User: How can a nanobody grip a site that mixes greasy side chains, positive charges and exposed loop backbone? The target is a helix-turn-helix domain-containing protein from Pedobacter, possibly just one domain of it.

Target sequence: MEISEIVTKADIKQLKEDIFEELRRNRFFGAKAPSKKEWLKSYEVCGLLSISKGTLSSYRRRGIVRYSKIGGLMYYKYEDIEALLLKK

Starting nanobody: QVQLQESGGGLVQAGGSLRLSCAASGSSLPLIVMGWYRQAPGKQRELLASITINLDTTYADSVKDRFTISRDNAKNTVYLQINSLKPEDTAVYYCNSEELAIRDYANYYWGQGTQVTVSS

Here is the predicted structure of the unmutated complex.
Amino acid sequence: MEISEIVTKADIKQLKEDIFEELRRNRFFGAKAPSKKEWLKSYEVCGLLSISKGTLSSYRRRGIVRYSKIGGLMYYKYEDIEALLLKK
Amino acid sequence: QVQLQESGGGLVQAGGSLRLSCAASGSSLPLIVMGWYRQAPGKQRELLASITINLDTTYADSVKDRFTISRDNAKNTVYLQINSLKPEDTAVYYCNSEELAIRDYANYYWGQGTQVTVSS
């Protein structure tokens, strides 16, 4: 029998802090202030949000994550992902 | 643990209007979708309207021209303006929210509901 993990308020706060610190520390987009024009690939967004490709696909279809489709590939503006993470 | 508090229900005459509010508290993650449902006695709970964190809206056909959903992301509050009320709109109105998933686990929350009664 496998014991299920329970997500607590402390776990959620820690995840949020880790995401913000990672964005700040790495500047994700280089050593300079982030460019609003920088684009992310699906796998990068999945890493940043700690979600699967399936969840990301669902979020695209439901209008939760903004994206651009170019040549059959999905691209996401850094500023749109950042805005999602900073909203309450 | 997210808590949802509905307000704005009550008794109103047919043809009248009400504005329902639902304030969310206790969330550490973005509420990516908020919505309104209703349940009349003896009927199943039905979705009326939903709104994403990007303010994209969806409405049930039955209420499309009379109800308007909106949200204030800064206050984590969703509103439902219900106009031209009819006796058949009498129901308990429920607020619902969906948090951004953590490791693909999404939490969903419901308010306790607010009664809307439309007299003829």
């Amino acid at each position: 029998m496998e014991i299920s993990e329970i997500v607590t308020k402390a776990d959620i706060k820690q995840l949020k802090e880790d995401i913000f610190e990672e964005l700040r520390r790495n500047r994700f987009f280089g050593a300079k202030a982030p460019s609003k024009k920088e684009w992310l690939k699906s796998y990068e967004v999945c890493g940043l949000l700690s979600i699967s490709k399936g969840t990301l696909s669902s979020y695209r279809r439901r209008g939760i994550v903004r994206y651009s489709k170019i040549g059959g590939l999905m691209y996401y503006k850094y500023e749109d992902i950042e805005a999602l993470l900073l909203k309450k | 643990q997210v808590q949802l508090q509905e307000s704005g229900g009550g008794l109103v005459q047919a043809g009248g209007s009400l504005r329902l509010s639902c304030a969310a508290s206790g969330s550490s993650l973005p509420l990516i979708v908020m919505g309104w449902y209703r349940q009349a006695p003896g009927k199943q709970r039905e979705l009326l309207a939903s709104i994403t964190i990007n303010l994209d809206t969806t409405y049930a056909d039955s209420v499309k021209d009379r109800f308007t959903i909106s949200r204030d992301n800064a206050k984590n509050t969703v509103y439902l303006q219900i106009n031209s009320l009819k006796p058949e709109d009498t129901a308990v109105y429920y607020c619902n929210s969906e948090e951004l998933a953590i490791r693909d686990y999404a939490n969903y929350y419901w308010g306790q509901g607010t009664q809307v009664t439309v007299s003829s």

Advisor: Nonpolar surfaces need a close fit, while polar groups need partners to replace the water they shed. The starting nanobody reaches target Y59 and I64 with CDR1, G63 to R66 and the C-terminal end with CDR2, and S50 to R62 with CDR3. Numbering is sequential along each chain, not by an antibody scheme. Every structure here is modelled, and every effect on binding is a computed judgment of that model, not a measurement.

User: What does N54L do in the nanobody's CDR2?

Advisor: It ranks higher and becomes the current lead. Asparagine hydrogen-bonds to target K87 and the backbone of G63 and I64. Leucine gives up those bonds and lies along I64, V65 and R66, which probably suit a nonpolar neighbor. Binder I53 loses its backbone bond to K87, but binder T52 now settles against G63 and I64, bonding to the G63 backbone.

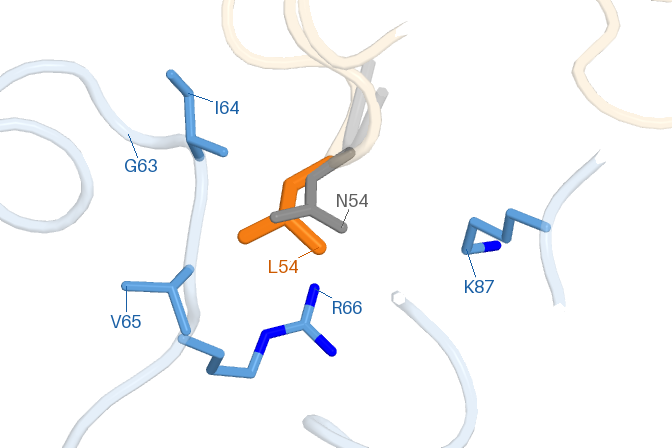
N54L beside target G63 to R66 and K87, with the old side chain gray, the new one orange and target residues blue. Here and below, any dashes link polar atoms that lie close in one sampled model; the text goes by what most predictions agree on, which may be fewer bonds.

User: And L100M, in CDR3?

Advisor: The ranking holds level, so leucine stays. Methionine keeps the contact with target Y59 and also reaches L84, as does binder P30. Either flexible nonpolar side chain seems adequate, and the added contacts bring no predicted benefit.

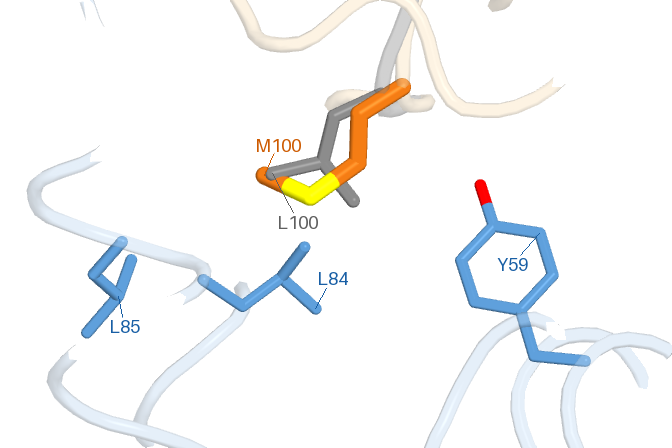
L100M with target Y59, L84 and L85.

User: What about D104G, further along CDR3?

Advisor: That mutation is predicted to diminish binding and is dropped. Aspartate hydrogen-bonds to target S52 and T55, whereas glycine only grazes T55. Those hydroxyl-bearing residues probably favor a polar partner, and glycine may also loosen the loop.

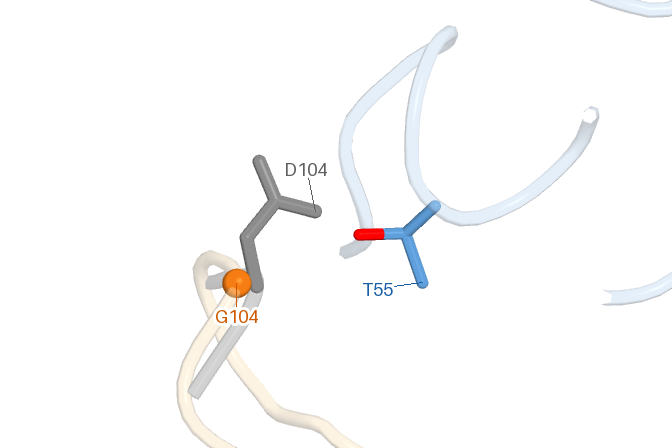
D104G near target T55, with the old binder overlaid on the new pose.

User: How does L54I compare with the current lead?

Advisor: It performs about equally in silico, and L54 remains. Isoleucine covers the same target stretch, I64 to R66, and adds G63. This CDR2 position appears indifferent to where the side chain branches.

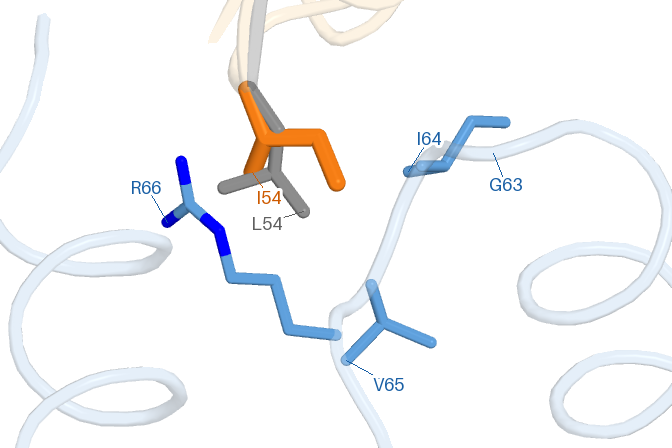
L54I along target G63 to R66, with the old binder overlaid on the new pose.

User: What happens with T52I, also in CDR2?

Advisor: It ranks far lower and is discarded. Threonine hydrogen-bonds to the backbone of target G63 and nestles against G63 and I64. Isoleucine retains only nonpolar contact with G63, and binder V33 loses touch with I64. Trading a hydroxyl for a bulkier hydrocarbon plausibly removes an anchor and crowds this spot.

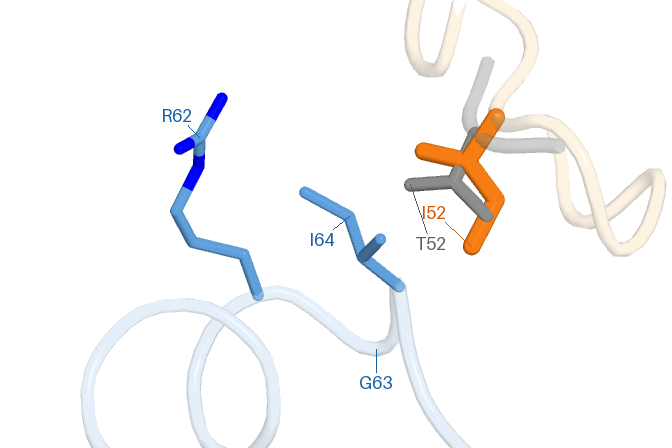
T52I next to target R62, G63 and I64.

User: How does S27R+L100F fare?

Advisor: The pair underperforms badly in silico, and neither mutation is kept. Binder S27, in CDR1, has no lasting target contact in the current lead, while L100 rests on target Y59. The variant cannot be placed reliably, so its contacts are unknown. A rigid ring might fit poorly at 100, but the arginine could also be responsible.

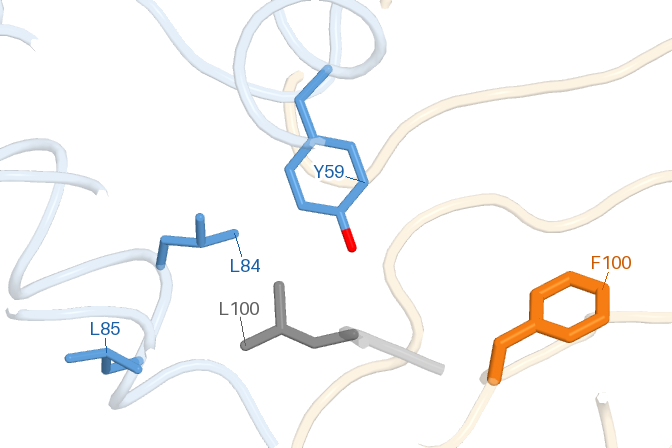
L100F near target Y59, L84 and L85, overlaid on the earlier design's pose.

User: What does I32W do in CDR1?

Advisor: It is predicted to diminish binding sharply, so the current lead stands. Isoleucine fits against target Y59 and I64, but with tryptophan no dependable arrangement emerges. The likely reason is that its double ring needs more room than this patch offers.

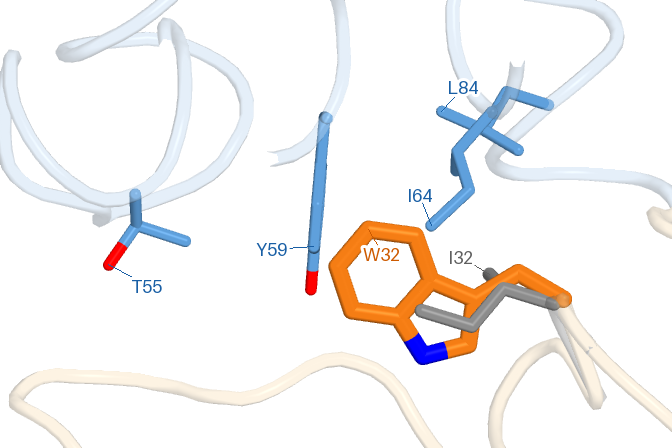
I32W among target T55, Y59, I64 and L84, overlaid on the earlier design's pose.

User: And E98L, in CDR3?

Advisor: This variant ranks much lower and is set aside. Glutamate forms a salt bridge with target R62. Leucine cannot pair with that charge, which may be why the modelled complex becomes uncertain.

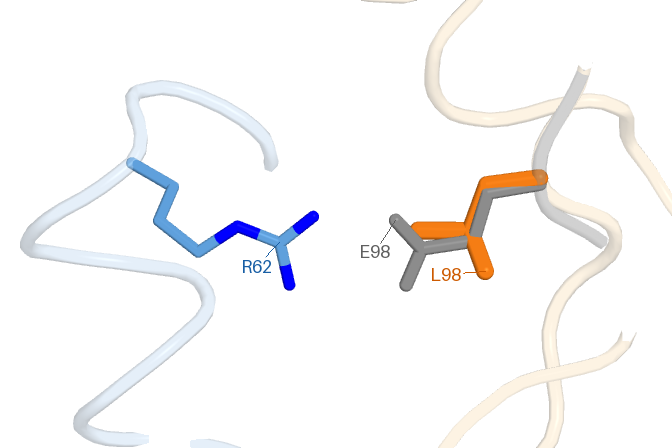
E98L facing target R62, overlaid on the earlier design's pose.

User: What about E98T?

Advisor: It also underperforms by a wide margin, leaving E98 in place. Again the binder's position is unresolved. Threonine is polar but short and uncharged, so a hydroxyl is apparently no substitute for the salt bridge to target R62.

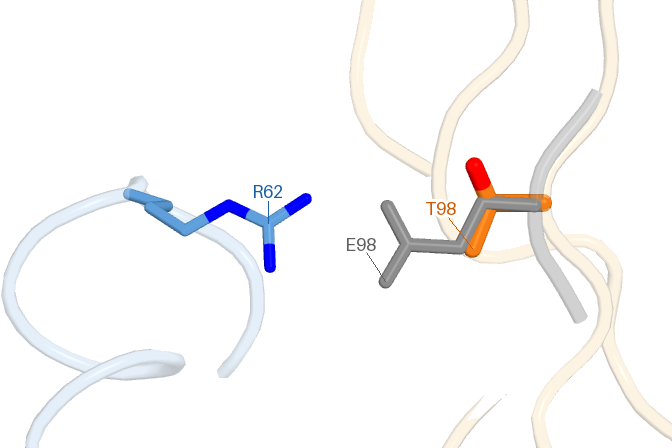
E98T facing target R62, overlaid on the earlier design's pose.

User: What comes of P30R+T52S?

Advisor: Predicted binding is essentially unchanged, and the pair is not adopted. In CDR1, proline touches target L85 and K87, while arginine lies against L84 and L86 and hydrogen-bonds to the backbone of A83 and L86. In CDR2, serine preserves threonine's bond to G63 and its contact with I64. That fits a preference for a small hydroxyl side chain at 52, though the two effects could offset each other.

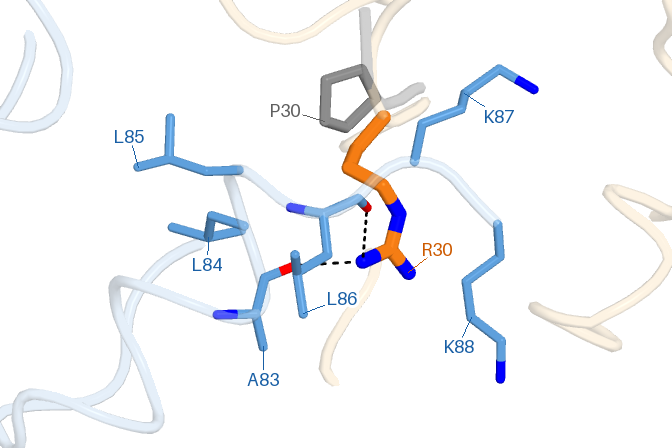
P30R beside target A83 to K88.

User: How does E98D do?

Advisor: It ranks far below the current lead, which keeps its glutamate. No trustworthy complex is predicted, even though aspartate retains the negative charge. It is one methylene shorter, suggesting that pairing with target R62 takes reach as well as charge.

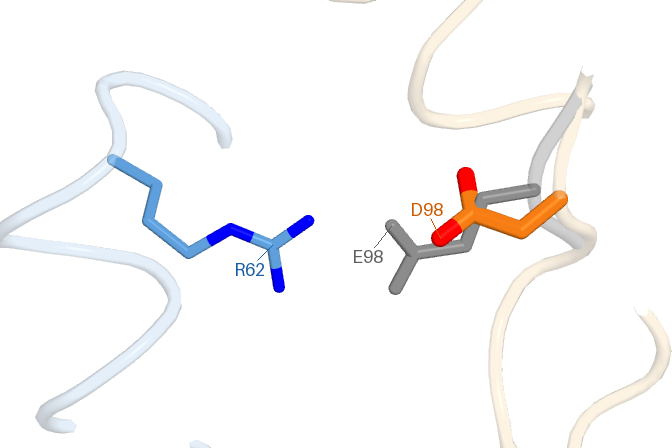
E98D facing target R62, overlaid on the earlier design's pose.

User: What is the effect of R103G in CDR3?

Advisor: It is predicted to boost binding, and the variant becomes the current lead. Arginine's contribution is a backbone-to-backbone hydrogen bond with target S50. Glycine keeps it and adds backbone bonds to S52 and T55, perhaps because its flexibility lets the loop sit closer.

Other contacts shift too. Binder D104 loosens against S52 but still bonds to its side chain and T55. Binder P30 gains target L84 as I53 leaves it, and framework N73 and N76 reach target K87 and K88.

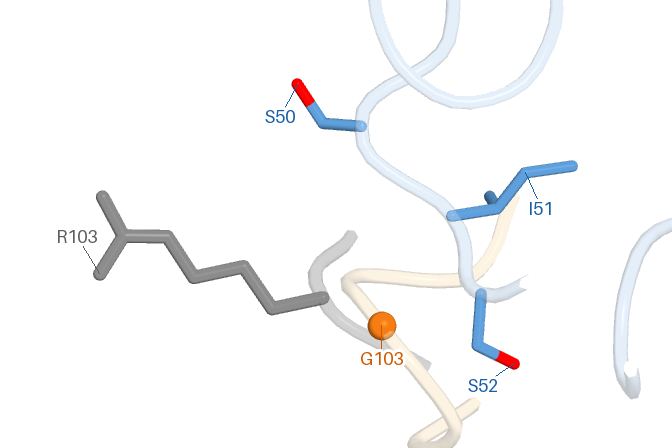
R103G alongside target S50, I51 and S52.

User: What about L54I+G103P?

Advisor: Together they underperform severely in silico and are not carried forward. The model cannot settle how the partners meet. Since L54I alone is neutral in an earlier design, suspicion falls on proline. It is rigid and lacks a backbone NH, so it could disrupt glycine's bonding to target S50, S52 and T55.

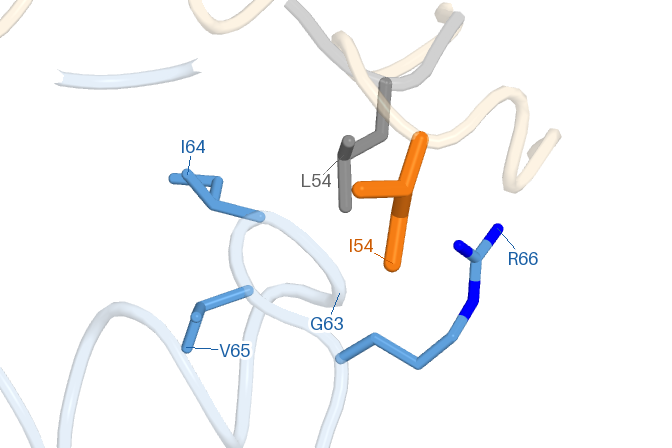
L54I with target G63 to R66.

User: And L54P+L100Q?

Advisor: The ranking falls steeply, so both leucines stay. In the current lead, L54 covers target I64 to R66, and L100 meets Y59 and L84. The variant's placement is too uncertain to read. Proline could distort CDR2, and glutamine brings a polar amide to a greasy patch, but their effects cannot be separated.

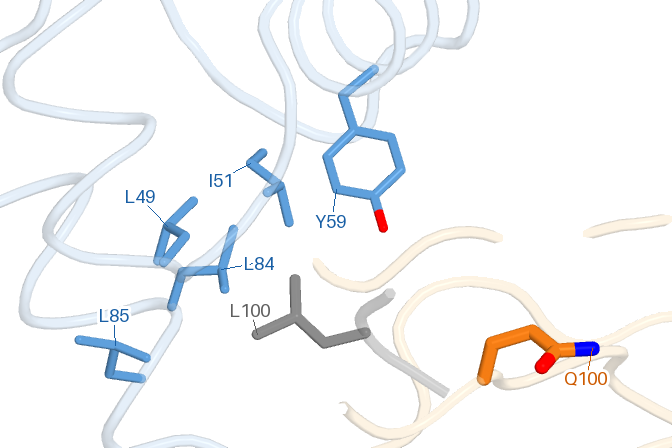
L100Q near target L49, I51, Y59, L84 and L85, overlaid on the earlier design's pose.

User: How does L29R+I32V turn out in CDR1?

Advisor: It outperforms the current lead in silico and takes its place, with both mutations retained. Binder L29 has no consistent target contact, and arginine merely brushes L49. Valine at 32 keeps target I64 but gives up Y59. These contacts do not explain the gain, and neither mutation can be credited alone.

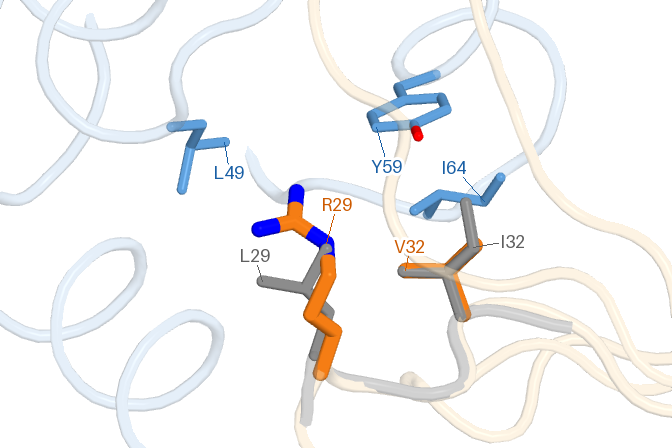
L29R and I32V with target L49, Y59 and I64.

User: What does I102V change in CDR3?

Advisor: The rank hardly moves, and isoleucine stays. Both side chains only skim target S50, so removing a methyl group probably matters little there.

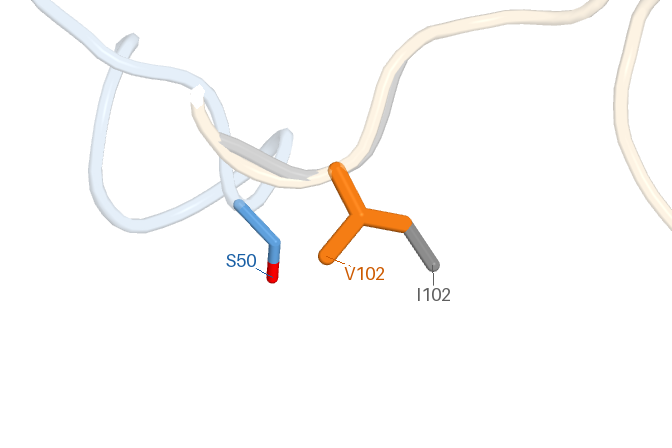
I102V beside target S50.

User: What about P30S+L54Y?

Advisor: It ties in silico and is not taken up. Serine replaces proline's nonpolar contacts with target L84 and L85 with hydrogen bonds to the backbone of L84 to L86. Tyrosine keeps V65 and R66, leaves I64, and extends to L84 and D80, bonding to the D80 backbone. Binder D56 gains a salt bridge with R66, while binder T52 loses its hold on G63 and I64. The gains and losses may simply cancel.

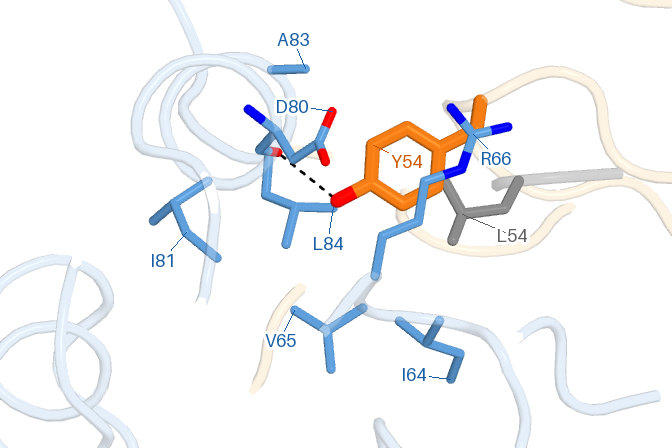
L54Y with target I64 to R66, D80, I81, A83 and L84.

User: And D104S in CDR3?

Advisor: It ranks about level, so aspartate remains. Serine still hydrogen-bonds to target S52, though no longer to T55. Given the decline with glycine in an earlier design, a polar partner for S52 seems to matter more than negative charge.

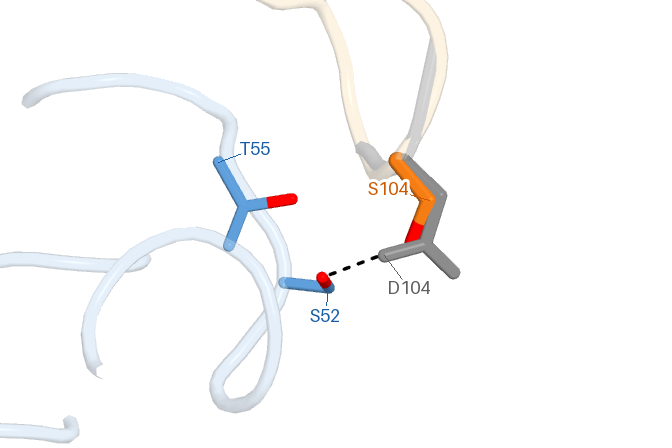
D104S with target S52 and T55.

User: Which design is best overall, and what does this target want from a binder?

Advisor: The best carries L29R+I32V+N54L+R103G. It ranks far higher than the start, with a confidently predicted interface, though whether it really binds is unknown.

Its sequence: QVQLQESGGGLVQAGGSLRLSCAASGSSRPLVVMGWYRQAPGKQRELLASITILLDTTYADSVKDRFTISRDNAKNTVYLQINSLKPEDTAVYYCNSEELAIGDYANYYWGQGTQVTVSS

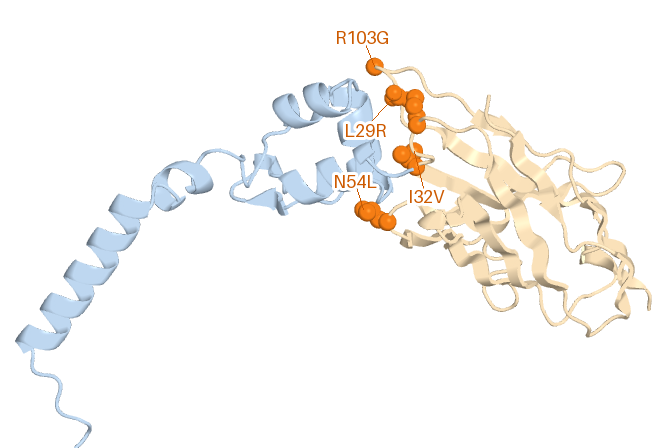
The whole final complex, with the target pale blue, the binder pale orange and side chains that differ from the start as orange spheres.

In CDR3, the predictions favor glutamate at 98 to reach target R62, and leucine or methionine at 100 against Y59 and L84. They favor glycine at 103, whose backbone pairs with the S50 to T55 stretch, and aspartate or serine at 104 to bond with S52.

In CDR2, they favor a small hydroxyl side chain at 52 facing target G63, and leucine or isoleucine at 54 along I64 to R66. In CDR1, they favor a modest aliphatic residue at 32 against I64, with valine improving the rank in company with R29. Positions 30 and 102 appear more tolerant.

The predictions argue against shortening or neutralizing E98, tryptophan at 32, isoleucine at 52 and glycine at 104. Proline at 54 or 103 and phenylalanine or glutamine at 100 also warrant caution, although each is seen only alongside another mutation.